An arginine on a β-strand runs through the centre of the binding site on the BRCT domain of Streptococcus pneumoniae DNA ligase. All three binding loops (CDRs) of the starting nanobody reach it, while the framework rests against a nearby helix. The structures and effects described here come from a computational model and, although plausible, have not been checked by experiment.

Target sequence: VADAALSGLTVVLTGKLERLKRSEAKSKLESLGAKVTGSISKKTDLVVVGADAGSKLQKAQELGIQVRDEAWLESL

Starting nanobody: QVQLQESGGGLVQAGGSLRLSCAAAGRTSSISFVGWFRQAPGKEREFVGTMFLSSGITYYADSVKGRFIISRDNAKNTVYLQMNSLKPEDTAVYYCAAQDLNALRPRGAYYWGQGTQVTVSS

The two are predicted to dock like this:
Amino acid sequence: VADAALSGLTVVLTGKLERLKRSEAKSKLESLGAKVTGSISKKTDLVVVGADAGSKLQKAQELGIQVRDEAWLESL
Amino acid sequence: QVQLQESGGGLVQAGGSLRLSCAAAGRTSSISFVGWFRQAPGKEREFVGTMFLSSGITYYADSVKGRFIISRDNAKNTVYLQMNSLKPEDTAVYYCAAQDLNALRPRGAYYWGQGTQVTVSS
């Protein structure tokens, strides 16, 4: 069930996380089926933003890519 | 569906302030964020700032940081953009946008308002 939540999605994790370590956040996304990548592209399905995500958040929203914050990730 | 409507635009002298409102209607309980964007004549639409509704955390473009403040009133399903220390460069049509928290599959589209004009004179 948890594996289906993000299965097949390409996810970028950006900015400074306040509650999770970056490695923990990446592992959580991967355990839910996501492919975590380092840069935003046309193939990116979701950007998870932390503090100081500035230009990458701006890019994602200008491209119409779905965005979520750390609180959403923790709720999964 | 979610419908967004901006209001509060107008003419203001440089150095002045305006507060824009983004009122949401429809299935508002699942909105993930409210973002503010603006588009000046002859330019591409640019990001202004956003508030994630789950956390209340805000993000701002560098050009407005320290001058613009996003806030909300959950009872009214409304997000505000308080614009202080306005400059002629802030002149644009301002839009709010939102995305559905639950619409990862298929990839969900942004919902956009119709825009409100802000004109800052020197």

Numbering is sequential along each chain rather than by an antibody scheme. The central arginine is target Arg68. Each mutant is built on the working design, the best so far, and compared with it.

F52Q is predicted to be strongly deleterious. In CDR2, Phe52 lies against target Val49, Leu57, Val67, Arg68 and Asp69, whereas the glutamine mutant cannot be placed reliably on the target. A flexible amide is probably a poor substitute for a ring on this largely hydrophobic patch.

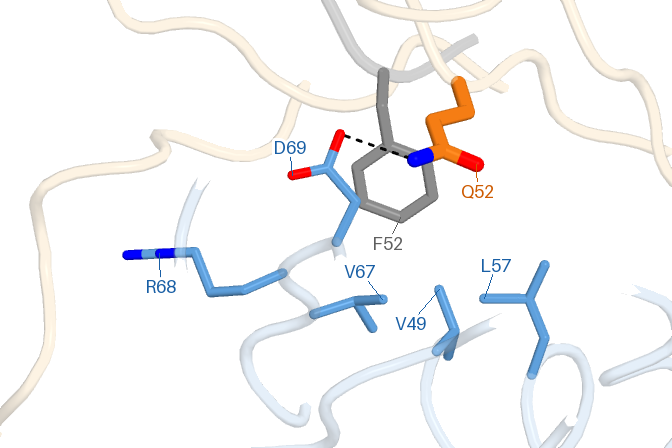
F52Q beside target Val49, Leu57, Val67, Arg68 and Asp69, with the old side chain gray, the new one orange and target residues blue. Here and below, any dashes link polar atoms that lie close in one sampled model; the description keeps to bonds found in a majority of the models.

With F33N, predicted binding is improved, and the change is kept. Phe33 in CDR1 rests on target Val67, while asparagine only grazes Val67 and Gln61. The smaller residue may let CDR3 settle differently: binder Gln99 and Tyr110 gain hydrogen bonds to the target's Ile65 backbone and Gln61, respectively, although binder Ala103 loses its bond to target Gln66.

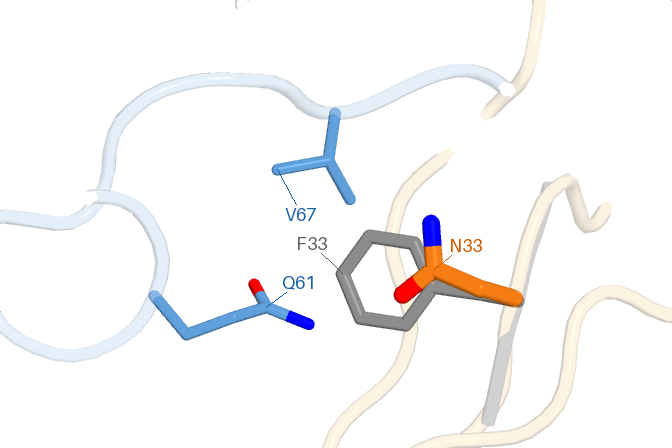
F33N with target Gln61 and Val67.

Predicted affinity falls sharply with S32G/F52N/Y59L, and no dependable complex emerges. Previously, binder Ser32 meets target Arg68, Phe52 covers the hydrophobic patch, and Tyr59 lies along target Val49, Ala53 and Leu57 while hydrogen-bonding to the Gly50 backbone. Given F52Q, losing Phe52 could suffice, but the three effects cannot be separated.

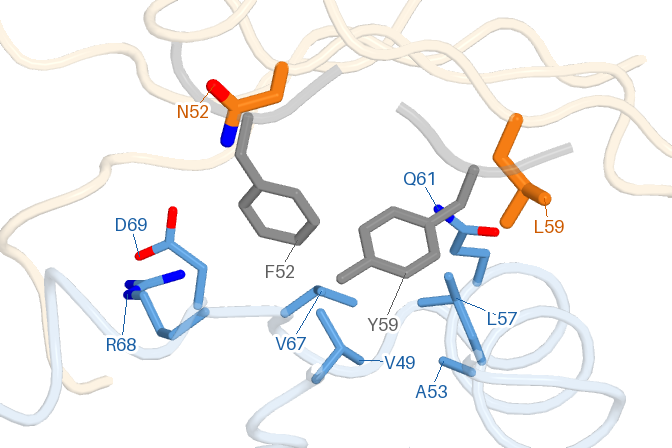
Y59L and F52N amid target Val49, Ala53, Leu57, Val67 and Arg68.

Q99M/L101P is expected to reduce affinity greatly and leaves the binding mode uncertain. In CDR3, Gln99 hydrogen-bonds to the backbone of target Ile65 and Val67, and the Leu101 backbone bonds to target Arg68. Methionine lacks the amide and proline constrains the main chain, so either could disrupt the hold on this strand.

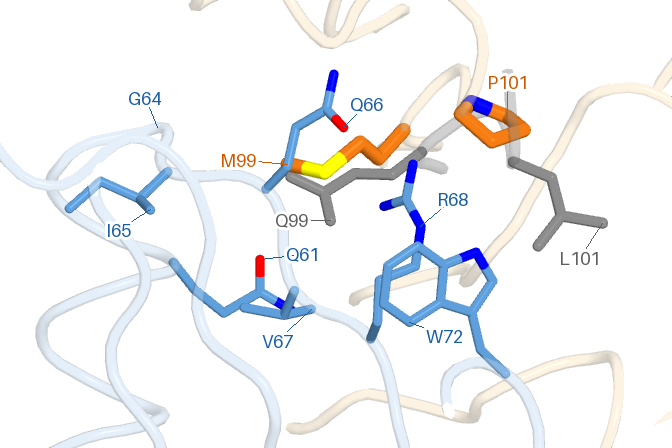
Q99M and L101P near target Ile65, Gln66, Val67, Arg68 and Trp72.

S55R/P106G is predicted to be beneficial, and both changes enter the working design. Ser55 in CDR2 hydrogen-bonds to target Asp69; arginine instead reaches Ala71 and forms salt bridges with Glu18 and Glu74, perhaps outweighing repulsion from target Arg19. In CDR3, Gly106 brushes target Gln66, where proline has no lasting contact. Added loop flexibility may also contribute.

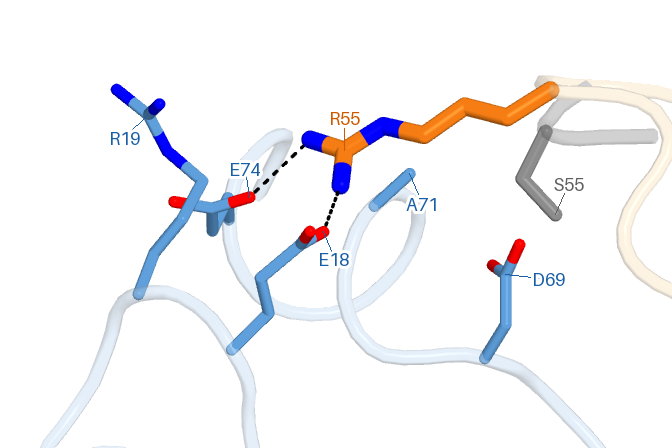
S55R among target Glu18, Arg19, Asp69, Ala71 and Glu74.

N102R leaves predicted binding essentially unchanged and is not retained. Both side chains at this CDR3 position only skim target Arg68, and the added charge finds no partner.

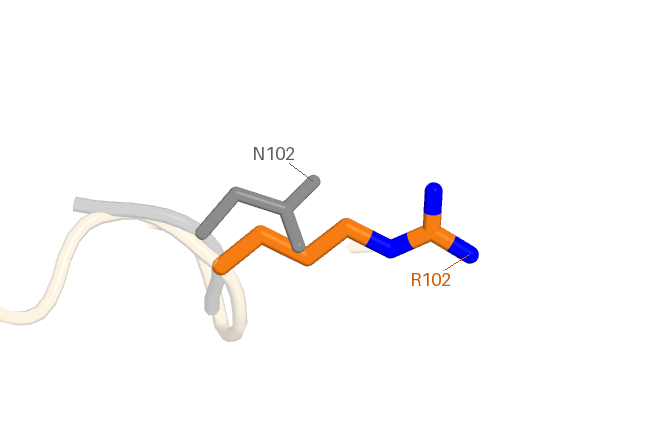
N102R, with no target residue near enough to be drawn.

L104V is predicted to be neutral, so leucine stays. Leu104 in CDR3 touches target Leu46, Arg68 and Trp72, whereas the shorter valine reaches only Leu46. The extra contacts appear to add little.

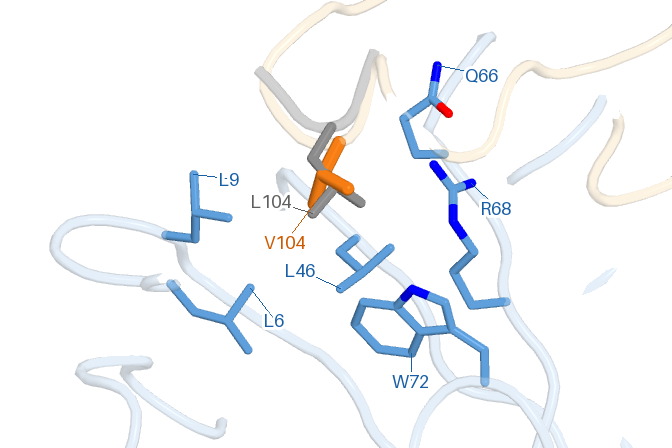
L104V with target Leu9, Leu46, Arg68 and Trp72.

With S54Y/A103S/R105L, predicted binding is greatly reduced. Binder position 54 trades a hydrogen bond to target Asp69 for contact with Ala71, and position 103 loses its backbone bond to target Gln66. Arg105 in CDR3 lies on target Leu9 and bonds to the backbone of Ala5 and Ser7, but leucine makes no stable contact. Together, the lost polar interactions plausibly explain the decline.

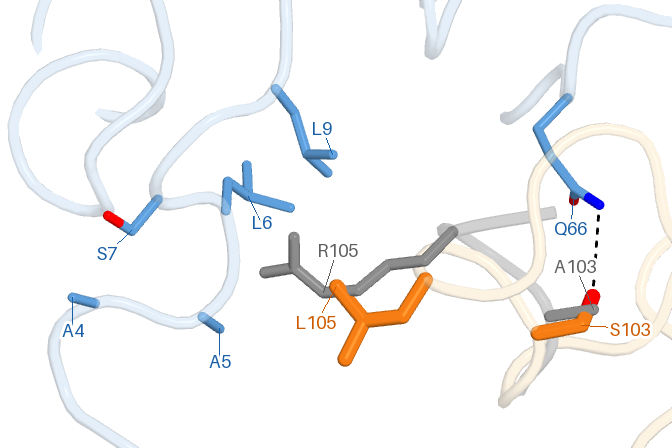
R105L and A103S near target Ala5, Ser7, Leu9 and Gln66.

Y59P/N102G/R105P causes a steep fall in predicted affinity, with no reliably modelled complex. It removes the Tyr59 ring from the target surface around Val49 and Leu57, its bond to target Gly50, and the bonds from binder Arg105 to the target's N-terminal loop. Binder Asn102 has little contact to lose, but two prolines and a glycine could also distort the nanobody's backbone.

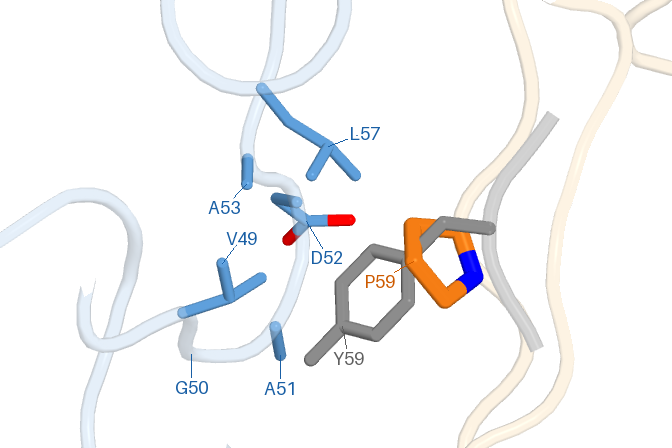
Y59P beside target Val49, Gly50, Ala53 and Leu57.

Predicted affinity holds about level with A109S, which is not carried forward. Alanine in this part of CDR3 grazes target Gln66; serine adds a faint contact with Gly64 but no hydrogen bond.

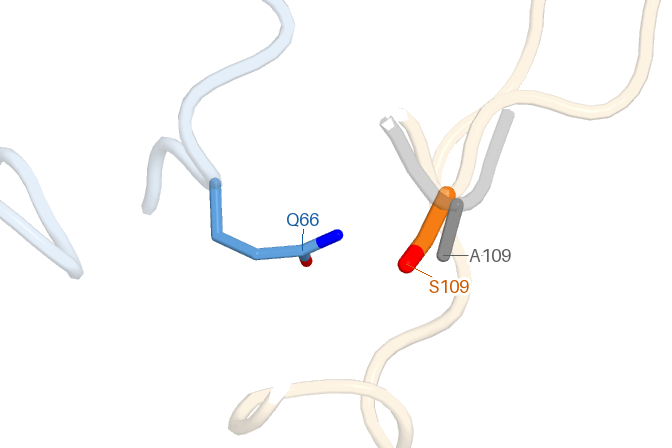
A109S next to target Gln66.

F52W is expected to reduce affinity substantially. Tryptophan keeps the partners of Phe52 and adds target Leu57, so its own contacts do not explain the result. Elsewhere, binder Leu104 leaves target Leu46, and binder Tyr110 loses its bond to the target Gln61 backbone. The larger ring may shift the interface, suggesting that fit matters here as well as hydrophobicity.

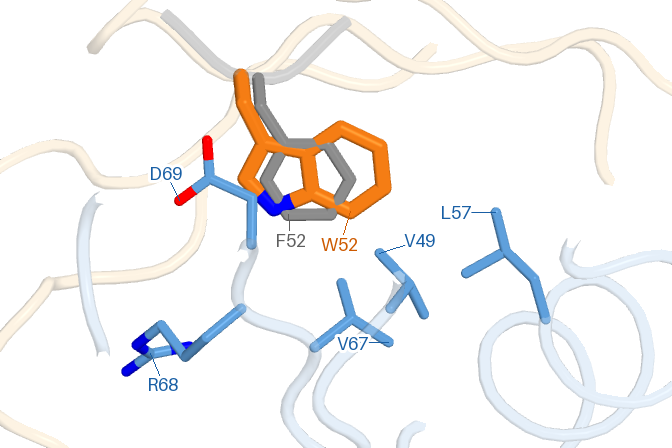
F52W against target Val49, Leu57, Val67, Arg68 and Asp69.

T50Y/R105G is predicted to be highly deleterious. Thr50 in CDR2 lightly touches target Leu57 and Gln61, while tyrosine presses on Leu57 and Val67. However, framework Phe47 loses its hold on target Glu62, and Gly105 cannot make the arginine's hydrogen bonds. Crowding in CDR2, loss of the arginine, or both may be responsible.

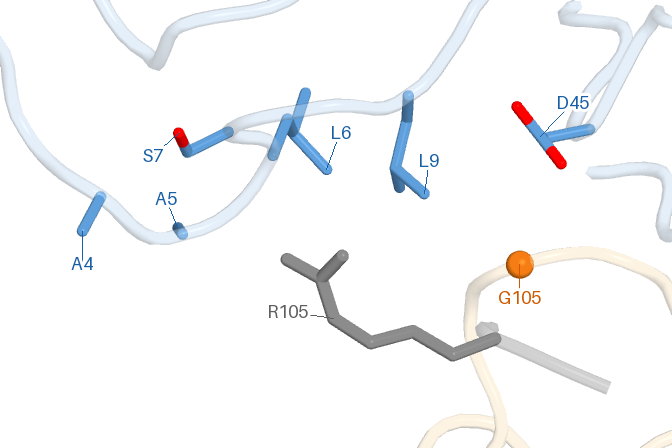
R105G with target Ala5, Ser7, Leu9 and Asp45.

Predicted affinity rises with A103I/R107D/Y110D, and all three CDR3 changes are kept. The backbone bond from position 103 moves from target Gln66 to Arg68. Arg107 bonds to the backbone of target Lys42 and Thr44, whereas aspartate merely brushes Gly64. Position 110 exchanges hydrogen bonds to target Gln61 for one to Gln66. Binder Phe47 and Phe52 both gain contact with target Leu57, so the benefit may reflect a broader reseating of the nanobody.

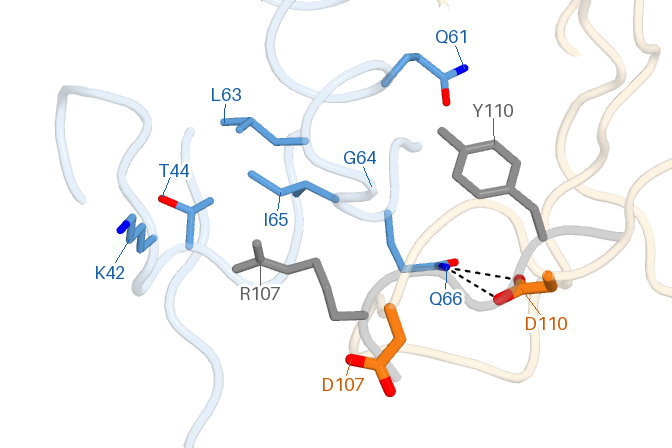
R107D and Y110D near target Lys42, Thr44, Gln61, Gly64 and Gln66.

With R55S/D110F, predicted binding is reduced. Ser55 recovers the bond to target Asp69 but gives up the Glu74 salt bridge. Phe110 lies against target Gln61 and Gly64 instead of bonding to Gln66, and binder Phe47 and Phe52 withdraw from target Leu57. This partly undoes two earlier gains, without showing which matters more.

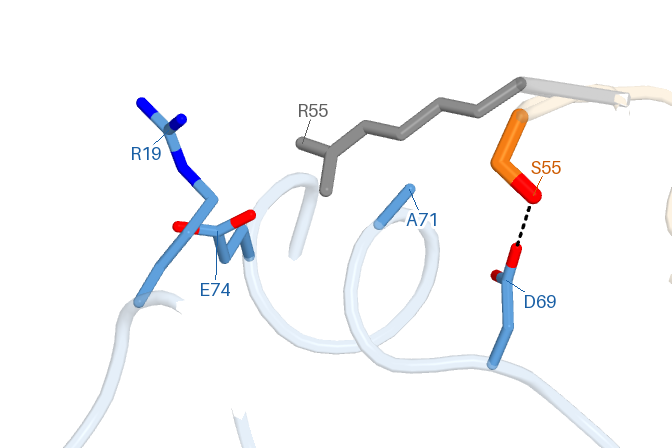
R55S among target Arg19, Asp69, Ala71 and Glu74.

S32T/G106E lowers predicted affinity markedly. Thr32 in CDR1 sits more firmly on target Arg68 than serine does, while Glu106, like glycine, only skims target Gly64 and Gln66. Binder Ile103 loses its bond to Arg68, and Phe47 and Phe52 again lose target Leu57. Extra bulk beside the arginine or a less flexible CDR3 could account for this.

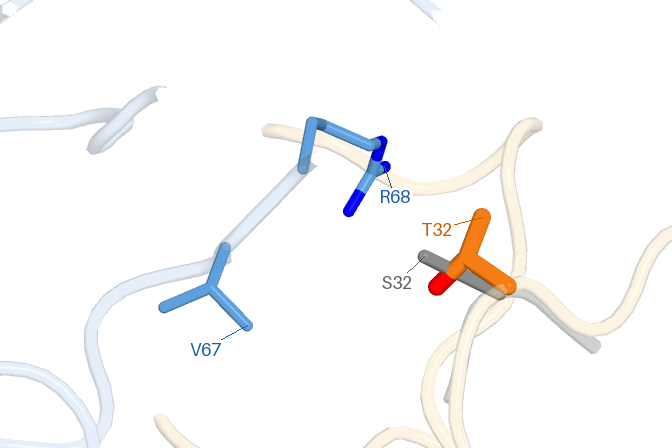
S32T beside target Val67 and Arg68.

N33S is predicted to be strongly deleterious. The light contacts of Asn33 with target Gln61 and Val67 disappear, which alone hardly explains so large an effect. Binder Phe52 also leaves target Leu57, and Ser54 loses its bond to target Asp69. Asparagine, between serine and phenylalanine in size, may best support the neighbouring loops.

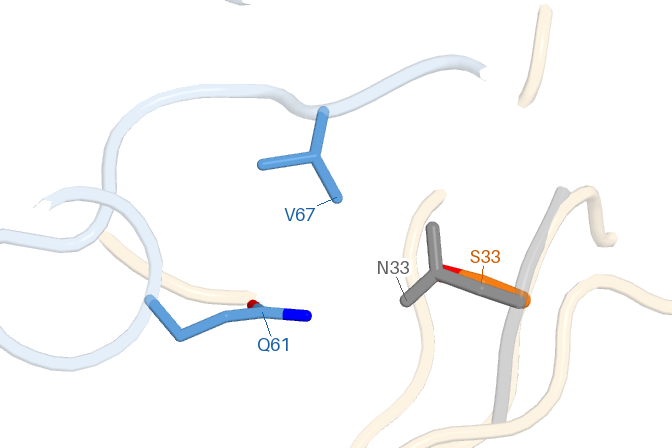
N33S with target Gln61 and Val67.

The best design overall is therefore F33N/S55R/A103I/P106G/R107D/Y110D. Its predicted binding is greatly improved over the start, and its interface is modelled with confidence.

Final sequence: QVQLQESGGGLVQAGGSLRLSCAAAGRTSSISNVGWFRQAPGKEREFVGTMFLSRGITYYADSVKGRFIISRDNAKNTVYLQMNSLKPEDTAVYYCAAQDLNILRGDGADYWGQGTQVTVSS

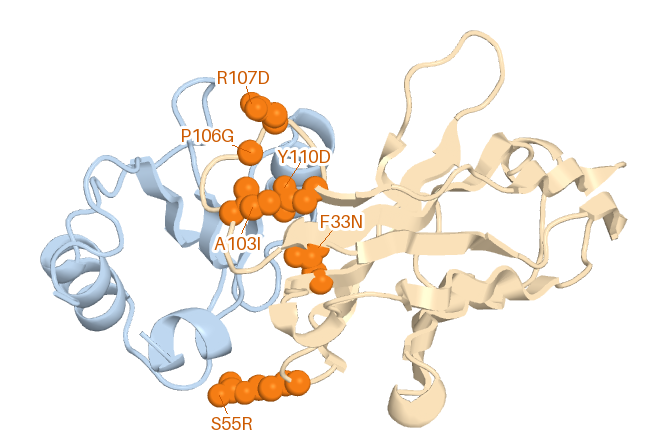
The final complex, with the target pale blue, the binder pale orange and side chains that differ from the start shown as orange spheres.

The predictions favor a binder that covers target Val49, Leu57 and Val67 with well-fitted aromatic rings, Phe52 and Tyr59, while framework Phe37 and Phe47 rest on the helix around target Gln61. Along the target strand, they favor hydrogen bonds: from the Gln99 amide to the strand's backbone, from the CDR3 main chain to Arg68, and from Asp110 to Gln66. Asparagine is preferred at binder position 33. At the edges, the favored design pairs Ser54 with target Asp69, Arg55 with target Glu74, and Arg105 with the target's N-terminal loop and Asp45, and has glycine at 106. Of these preferences, only those at 33 and 52 rest on single changes. Binder positions 102, 104 and 109 tolerate the substitutions tried. The predictions disfavor a polar or larger residue at 52, serine at 33, and combinations that remove Arg105 or put proline at contacting positions.